# Shaping a minibinder for a PemK/MazF toxin

The target is a type II toxin-antitoxin system PemK/MazF family toxin from Actinomycetes.

Target sequence: MRRGEVWDYRSISRTRRVLVVSAEALNTAGVPIIVDVTDIEPGSPALLLLAVGLGTELGGWARCRSISTGDPARFETLVGRASVEAMEQVDMALSAALSL

Starting minibinder: LARAIAKLKEVVKNAASLGVSDVESSMEELLSLLQDDLDSGKLSKRQEANAAFVHKVIKVRYRGLRGAKTPGAKERVAKFFRQQAKYMVAELQS

Computed backbone of the complex, before any changes:
């Protein structure tokens, strides 16, 4: 998996959709960082400020507050790749979420 | 917070007519207004949290706009700011 890719990801209880946000050094090392992708519109102004639209074909919204580590063995299906514009917005949302 | 909210509402109303330099100036003004409010000691605990968050969101976008290497990249940051200004108003009022 590579930065900007959207995958179907097998978690313990269900399959979920994730966006890879980590640097390629981390991806190559098998310790990717991911954010959740959801088709559910965020329910508050703060959550809207931390969400990035990816388009319906990629599953809706990147939830930039929902940051976790991915297990490479659980990446099942490559869905597609977020645009350069979307990844720019994701970077800004992550920075805001982490108060950087 | 009244001045920052008024400025953000102006951005929302005039979004279609604001260029990159107008957005940059608006970000600078908003960062100053929000910092003054945060330094005032007059905000409630809730107001302080909301203002600090919106200040950080604007600060990150301001850095992105100034650091962008092409006019197209600057325009994309400005567009994103204009699109989300209404959520910043709602956050400051919540």
């Amino acid at each position: 998996m590579r930065r900007g890719e959207v995958w179907d990801y097998r978690s313990i209880s269900r399959t979920r959709r994730v966006l890879v946000v980590s640097a390629e050094a981390l991806n190559t090392a098998g310790v990717p960082i991911i954010v959740d992708v959801t088709d559910i519109e965020p329910g508050s102004p703060a959550l809207l400020l931390l969400a990035v639209g990816l388009g319906t074909e990629l599953g809706g919204w990147a939830r930039c507050r929902s940051i976790s580590t991915g297990d490479p063995a659980r990446f099942e299906t490559l869905v597609g790749r977020a645009s350069v514009e979307a990844m720019e917005q994701v970077d800004m949302a992550l920075s805001a979420a982490l108060s950087l | 917070l009244a001045r920052a909210i008024a400025k953000l509402k102006e951005v929302v109303k005039n979004a279609a007519s604001l260029g990159v330099s107008d957005v940059e100036s608006s970000m600078e003004e908003l960062l100053s207004l929000l910092q003054d409010d945060l330094d005032s000691g007059k905000l409630s605990k809730r107001q302080e949290a909301n203002a600090a968050f919106v200040h950080k969101v604007i600060k990150v976008r301001y850095r992105g706009l100034r650091g962008a290497k092409t006019p197209g990249a600057k325009e994309r940051v400005a567009k994103f700011f204009r699109q989300q200004a209404k959520y910043m108003v709602a956050e400051l009022q919540s």

All structures and binding effects described here are computed by a prediction model, not measured in a lab.

## Helix 4 and its neighbors

The first mutant makes three swaps in the binder: V57M, Y87L and A90Y. On helix 3, V57 only grazes the target's L49 and A96. On helix 4, Y87 rests against target L48 and L49, and A90 against target P45. The mutant scores far below the starting design, which remains the current lead. No reliable bound arrangement emerges, so there are no new contacts to show which swap is responsible.

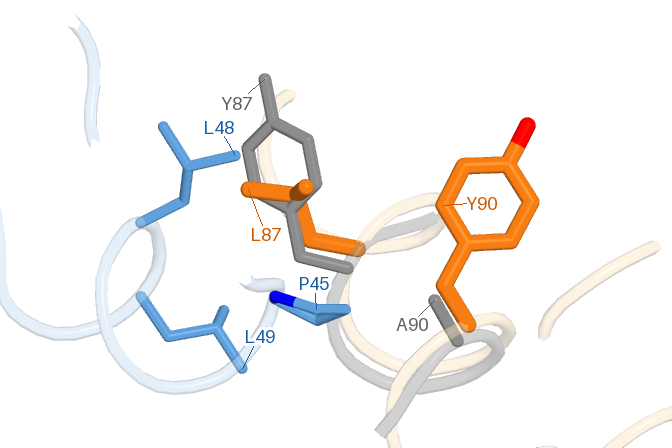
Binder swaps Y87L and A90Y beside target P45, L48 and L49, with old side chains in gray, new ones in orange and target residues in blue. Dashes in these pictures mark polar contacts in a single prediction; only those that persist from model to model count as bonds in the text.

Next comes R76K, on helix 4. The binder's R76 lies against target E85 and forms a salt bridge, a pairing of opposite charges, with target E88. With lysine there, the design is expected to be a much weaker binder. K76 still touches E85, but the bridge is gone. Elsewhere, binder F80 loses target M92, while binder Q84 gains a hydrogen bond to the backbone of target L49. Since the charge is unchanged, arginine's longer reach and broad, flat tip probably matter.

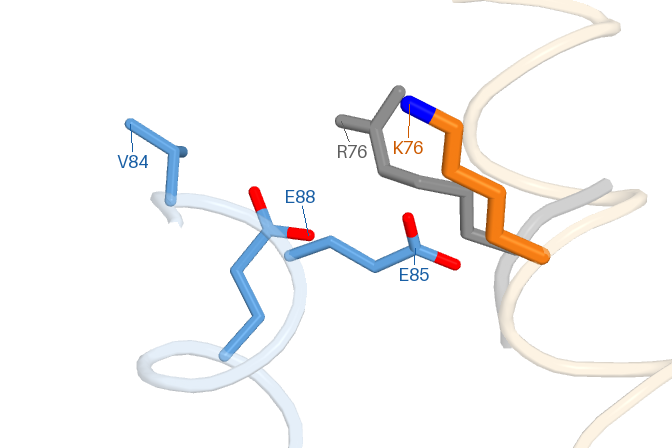
Binder swap R76K with target V84, E85 and E88.

One turn along the helix, K79N replaces a binder lysine that just brushes target E85. The mutant scores about level with the current lead and is not kept. N79 makes no lasting contact with the target, which suggests that the lysine's light touch adds little in this design.

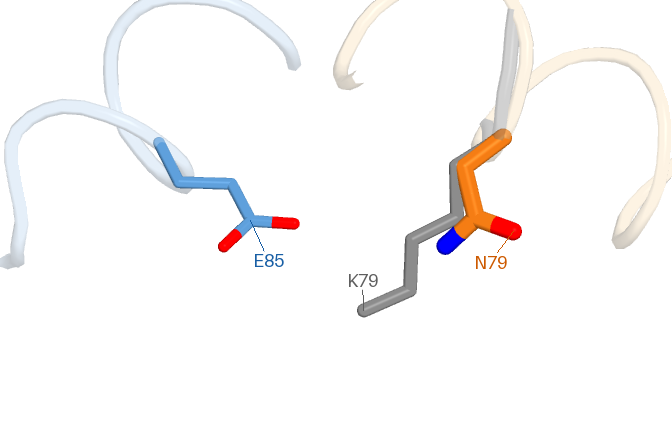
Binder swap K79N near target E85.

V57L, R61L and Y87D arrive together. Binder V57 sits at the fringe of target L49 and A96, R61 hydrogen-bonds to the backbone of target L49 and leans on M92, and Y87 covers target L48 and L49. This combination scores far below the current lead.

Binder L57 now nestles against target L49, L50 and A96, but L61 keeps only M92 and D87 only L49. Other contacts shift in both directions: binder K56 gains a hydrogen bond to the backbone of target L100, for example, while binder Q84 loses its bond to target L48. A negative charge against greasy leucines is a plausible cost, though the three swaps cannot be separated.

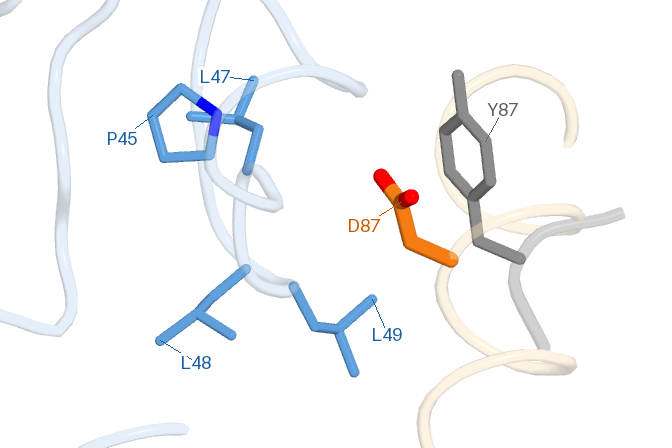
Binder swap Y87D facing target P45, L47, L48 and L49.

## The target's tail and leucine patch

Another mutant combines A2S, K56Q and E91H. Binder A2, on helix 1, has no regular contact with the target. K56 lies against S99 and L100 at the target's tail, and E91 touches target A46 and hydrogen-bonds to its backbone. The result is expected to be a stronger binder, and it becomes the current lead with all three swaps.

Binder S2 stays out of the interface, Q56 settles against target A96 and S99, and H91 only skims target P45, A46 and L49. A neutral glutamine may suit the partly nonpolar surface near A96 better than a charged lysine, but this mutant alone cannot assign the credit.

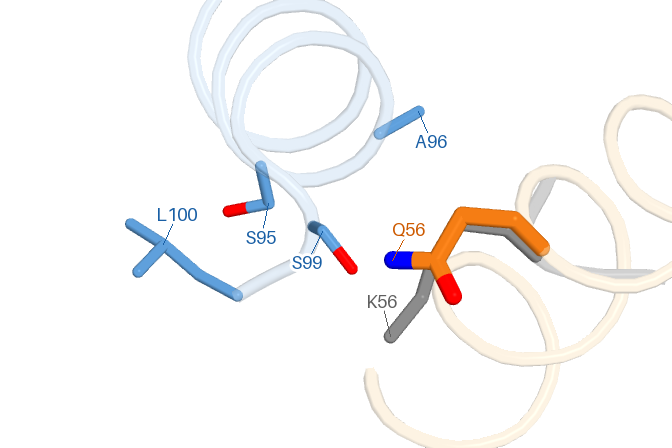
Binder swap K56Q among target S95, A96, S99 and L100.

On that background come F53I, Q56V and Y87R. The ring of binder F53 meets target A46, L49 and L50, Q56 meets target A96 and S99, and Y87 meets target L48 and L49. The mutant scores far below the current lead, and its placement on the target is uncertain. Removing two aromatic rings from the leucine patch while adding a charge could be the cause, but there is no dependable structure to check.

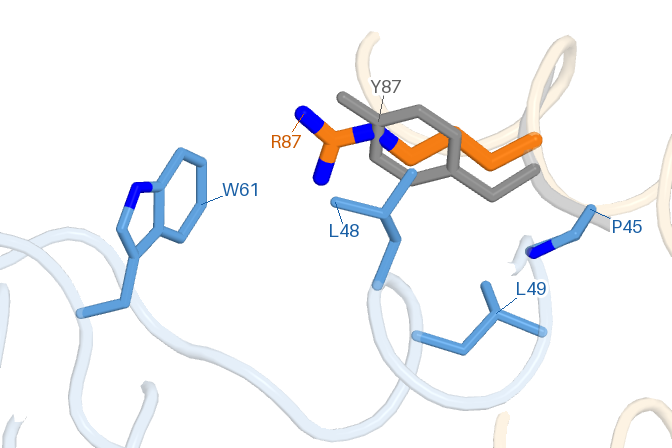
Binder swap Y87R with target P45, L48, L49 and W61.

Y87M changes only the binder tyrosine lying over target L48 and L49. A much weaker binder is expected. Methionine touches the same leucines, so the contacts alone do not explain the drop. Being hydrophobic is apparently not enough here, and a rigid, flat ring may cover the patch in a way that a flexible chain cannot.

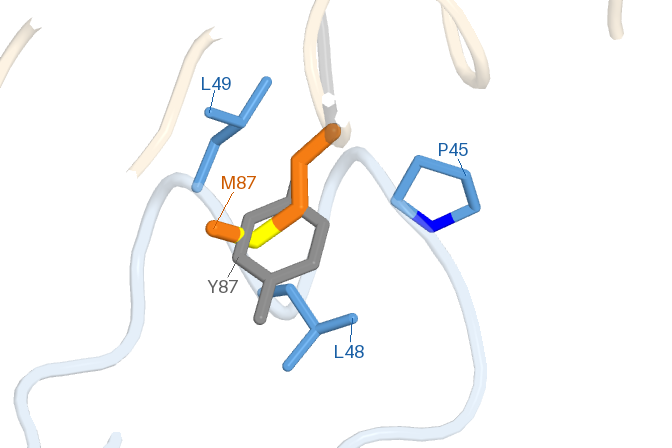
Binder swap Y87M next to target P45, L48 and L49.

## Along the face of helix 4

R3K, F80Y and A90E make up the next mutant. Binder R3 has no steady partner on the target, F80 sits against target Q89 and M92, and A90 touches target P45. Predicted binding is about unchanged, and the current lead stays. K3 remains out of contact, while Y80 and E90 keep their predecessors' partners. Position 80 seems to have room for a hydroxyl on its ring, at least alongside these other swaps.

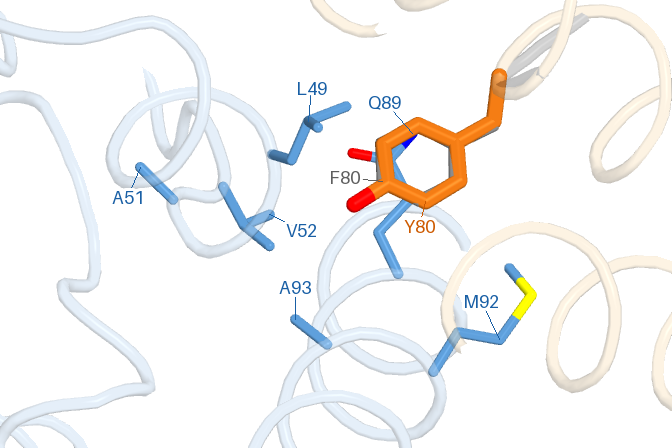
Binder swap F80Y with target residues including V52, Q89 and M92.

A90E then appears alone, replacing the small binder alanine beside target P45. It scores about the same as the current lead and is not carried forward. The glutamate still touches the proline. This position probably lies at the rim of the interface, where a charged tip can point into water.

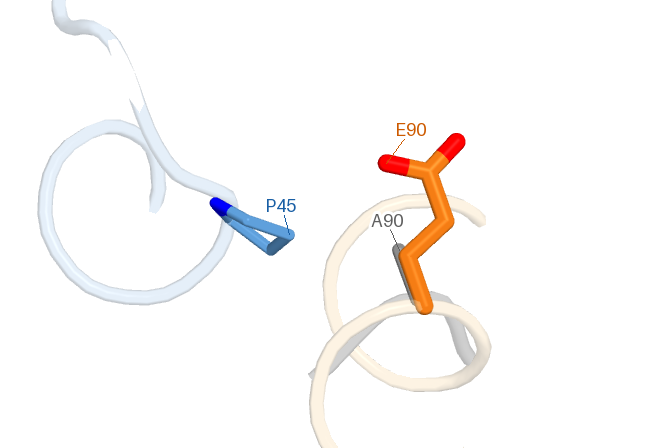
Binder swap A90E beside target P45.

Q84I replaces a binder glutamine that hydrogen-bonds to the backbone of target L48 and presses against L49. This mutant scores below the current lead. Isoleucine keeps the L49 contact, but its side chain cannot form the hydrogen bond, and binder F80 also slips off target M92. Even a leucine patch has polar backbone atoms, and glutamine likely helps by giving one of them a partner.

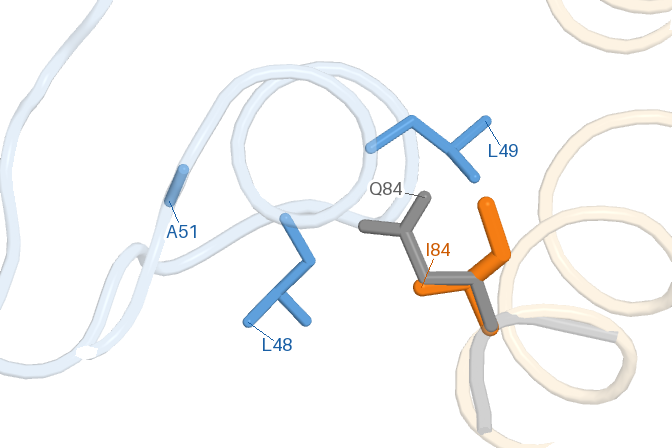
Binder swap Q84I with target L48, L49 and A51.

The swaps Q56V, R76H and Y87W span the interface. Binder Q56 touches target A96 and S99, R76 lies on target E85 and bridges to E88, and Y87 rests on target L48 and L49. Together they are expected to give a far weaker binder. The complex cannot be modelled with confidence. A shorter, mostly neutral histidine would struggle to keep the salt bridge, but either of the other swaps could also contribute.

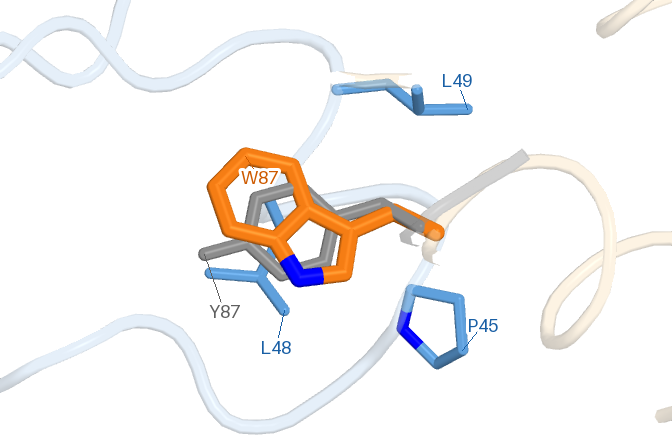
Binder swap Y87W near target P45, L48 and L49.

## Around target L49 and M92

F53Y, Q84N and H91N all border the leucine patch. Binder F53 contacts target A46, L49 and L50, Q84 bonds to the backbone of target L48 and touches L49, and H91 lightly meets target P45, A46 and L49. The mutant scores far below the current lead.

Fresh hydrogen bonds do appear: binder Y53 to the backbone of target A46, N91 to the backbone of target P45, and R61 to target Q89. However, the shorter N84 loses its bond to L48, and binder F80 leaves target Q89 and M92. These losses echo Q84I, and suggest that extra hydrogen bonds need not make up for disturbed central packing.

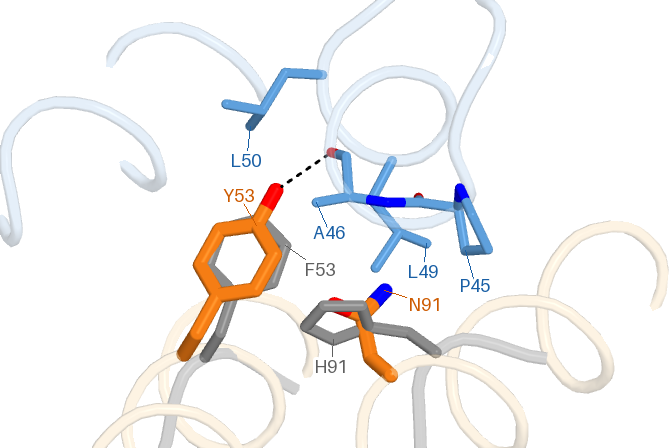
Binder swaps F53Y and H91N with target P45, A46, L49 and L50.

Next are V60I, F80H and Q84W. Binder V60 fits against target M92, S95 and A96, F80 against target Q89 and M92, and Q84 against target L49 while bonding to the L48 backbone. The design is expected to be a much weaker binder than the current lead.

I60 loses A96, W84 loses the backbone bond, and H80 hydrogen-bonds to Q89 but gives up M92. Binder V77 loses M92 as well. Thinner packing around this target methionine is a likely part of the problem, though no single swap can be blamed.

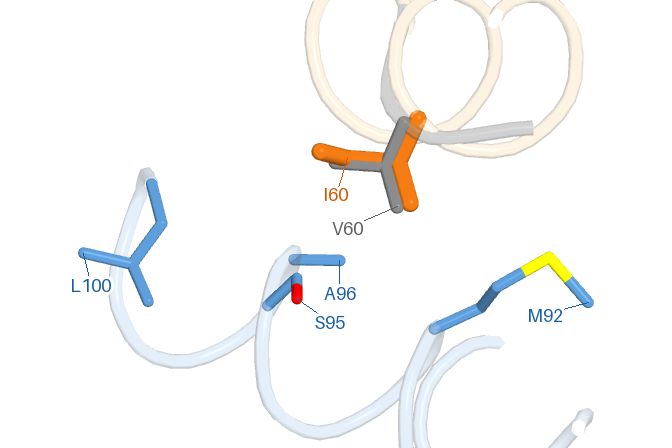
Binder swap V60I among target M92, S95, A96 and L100.

## The acidic end and the proline end

R76Y, Q84F and A90F put three new rings on helix 4. They replace the binder arginine that meets target E85 and E88, the glutamine at target L48 and L49, and the alanine at target P45. This mutant scores far below the current lead, with no trustworthy bound structure. The new side chains could supply neither the salt bridge nor the glutamine's hydrogen bond, and their bulk may also get in the way.

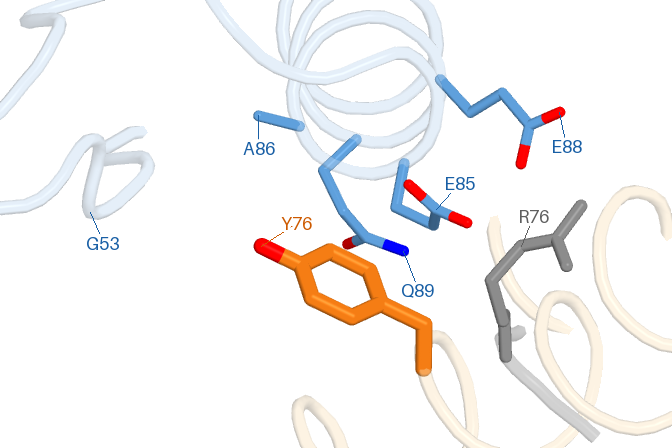
Binder swap R76Y with target residues including E85, E88 and Q89.

R76K returns, now on the current lead, where binder R76 still touches target E85 and pairs with E88. Once again, a much weaker binder is expected. This time lysine does form a salt bridge, but with E85. Both R76K mutants lack the link to E88, which suggests that the partner and geometry of the bridge count for more than simply having one.

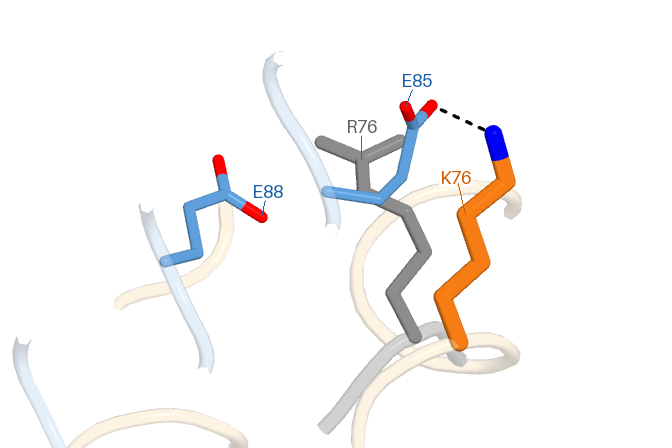
Binder swap R76K beside target E85 and E88.

Y87K puts a lysine where the binder's tyrosine covers target L48 and L49. It scores far below the current lead. The lysine still reaches both leucines, but binder Q84 loses its hydrogen bond to the L48 backbone. As with methionine, a flexible chain seems a poor substitute for the ring, and a charge beside the leucines may add to the cost.

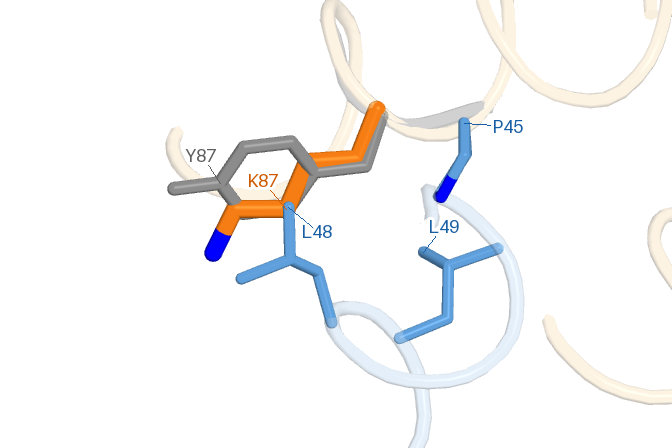
Binder swap Y87K with target P45, L48 and L49.

H91E restores the starting residue where the binder's histidine skims target P45, A46 and L49. Expected binding hardly moves, so the current lead keeps H91. The glutamate rests against A46. This implies that the earlier gain owes little to E91H. K56Q is the likelier source because it touches the target, although it is never separated from A2S.

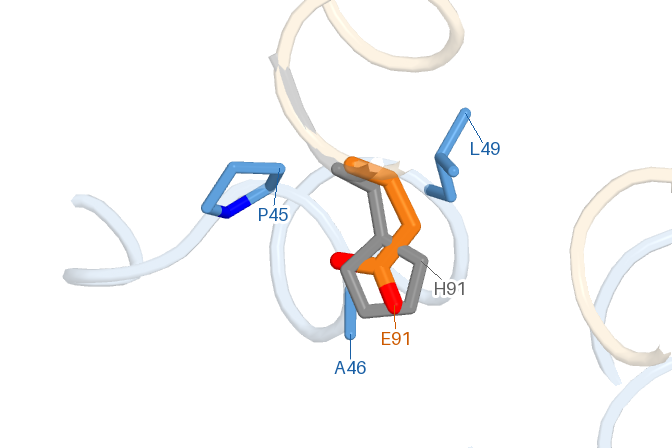
Binder swap H91E near target P45, A46 and L49.

## Along helix 3

F53L exchanges the binder ring that meets target A46, L49 and L50 for a smaller hydrophobic side chain. The mutant scores roughly even with the current lead and is not kept. L53 retains only A46, so the reach from this position to the leucines appears dispensable, in contrast to the ring at binder position 87.

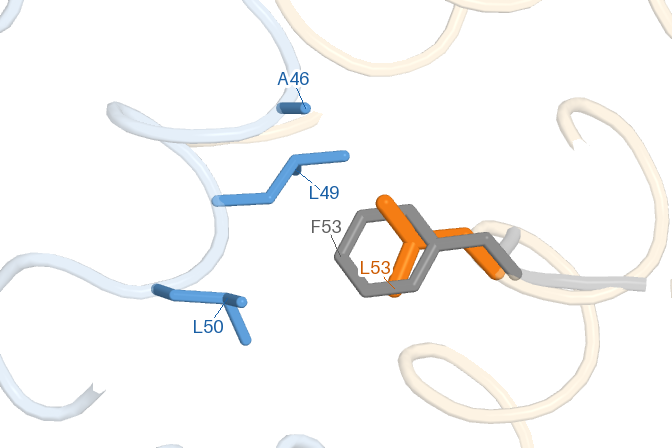
Binder swap F53L with target A46, L49 and L50.

G64F replaces a binder glycine that makes no consistent contact with the target. It scores above the current lead and takes its place. The new ring lies against target D91 and M92, joining binder V60, R61, V77 and F80 around that methionine. It probably fills space that glycine leaves empty, and replacing a flexible glycine may also steady the helix.

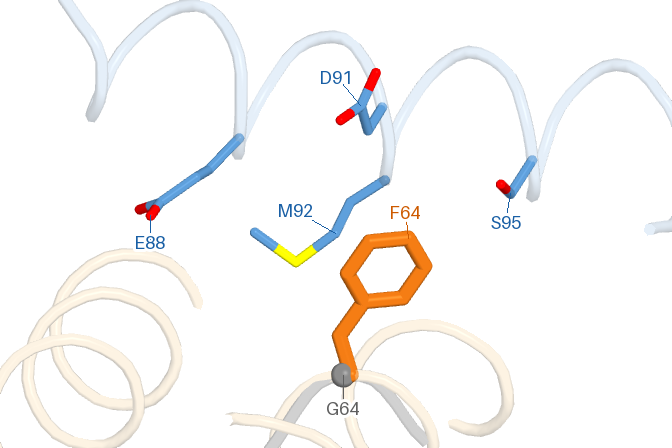
Binder swap G64F with target E88, D91, M92 and S95.

## The whole interface

The best design overall carries A2S, K56Q, G64F and E91H. It is expected to be a far stronger binder than the starting design, and its interface is predicted with confidence.

Final minibinder: LSRAIAKLKEVVKNAASLGVSDVESSMEELLSLLQDDLDSGKLSKRQEANAAFVHQVIKVRYRFLRGAKTPGAKERVAKFFRQQAKYMVAHLQS

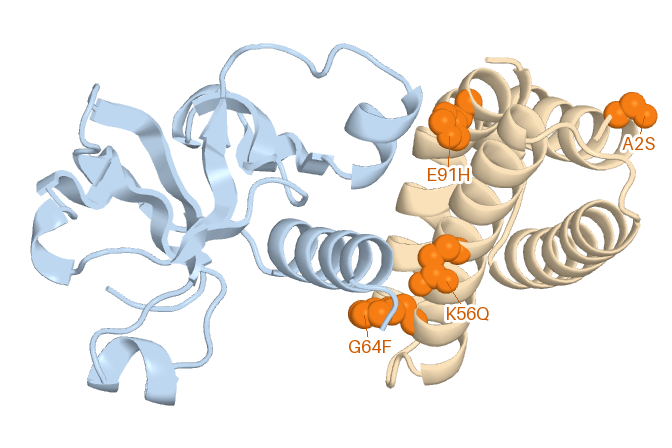
The final complex, with the target in pale blue, the binder in pale orange and the side chains changed from the start as orange spheres.

The predictions favor a binder that covers two hydrophobic areas of the target, the L48 and L49 patch and the surroundings of M92. At the leucines, they favor tyrosine at binder position 87 and glutamine at 84, which is long and polar enough to bond to the L48 backbone. Around M92, they favor phenylalanine at binder position 64, alongside the retained V60, R61 and V77 and a phenylalanine or tyrosine at 80. At the acidic end, they favor arginine at binder position 76, paired with target E88.

There is more freedom at the edges. Binder position 53 accepts leucine, 90 accepts glutamate, and 91 takes histidine or glutamate. Glutamine is a reasonable choice at 56, though its benefit is not isolated. Asparagine is tolerated at 79 in the starting design, but K79 bridges to target E85 in the final one, so that freedom may not carry over.

The swaps to avoid, according to the predictions, are lysine at binder position 76, flexible or charged replacements for Y87, and changes at 84 that give up the backbone hydrogen bond. They favor keeping those anchors in place while adding hydrophobic contact beside target M92.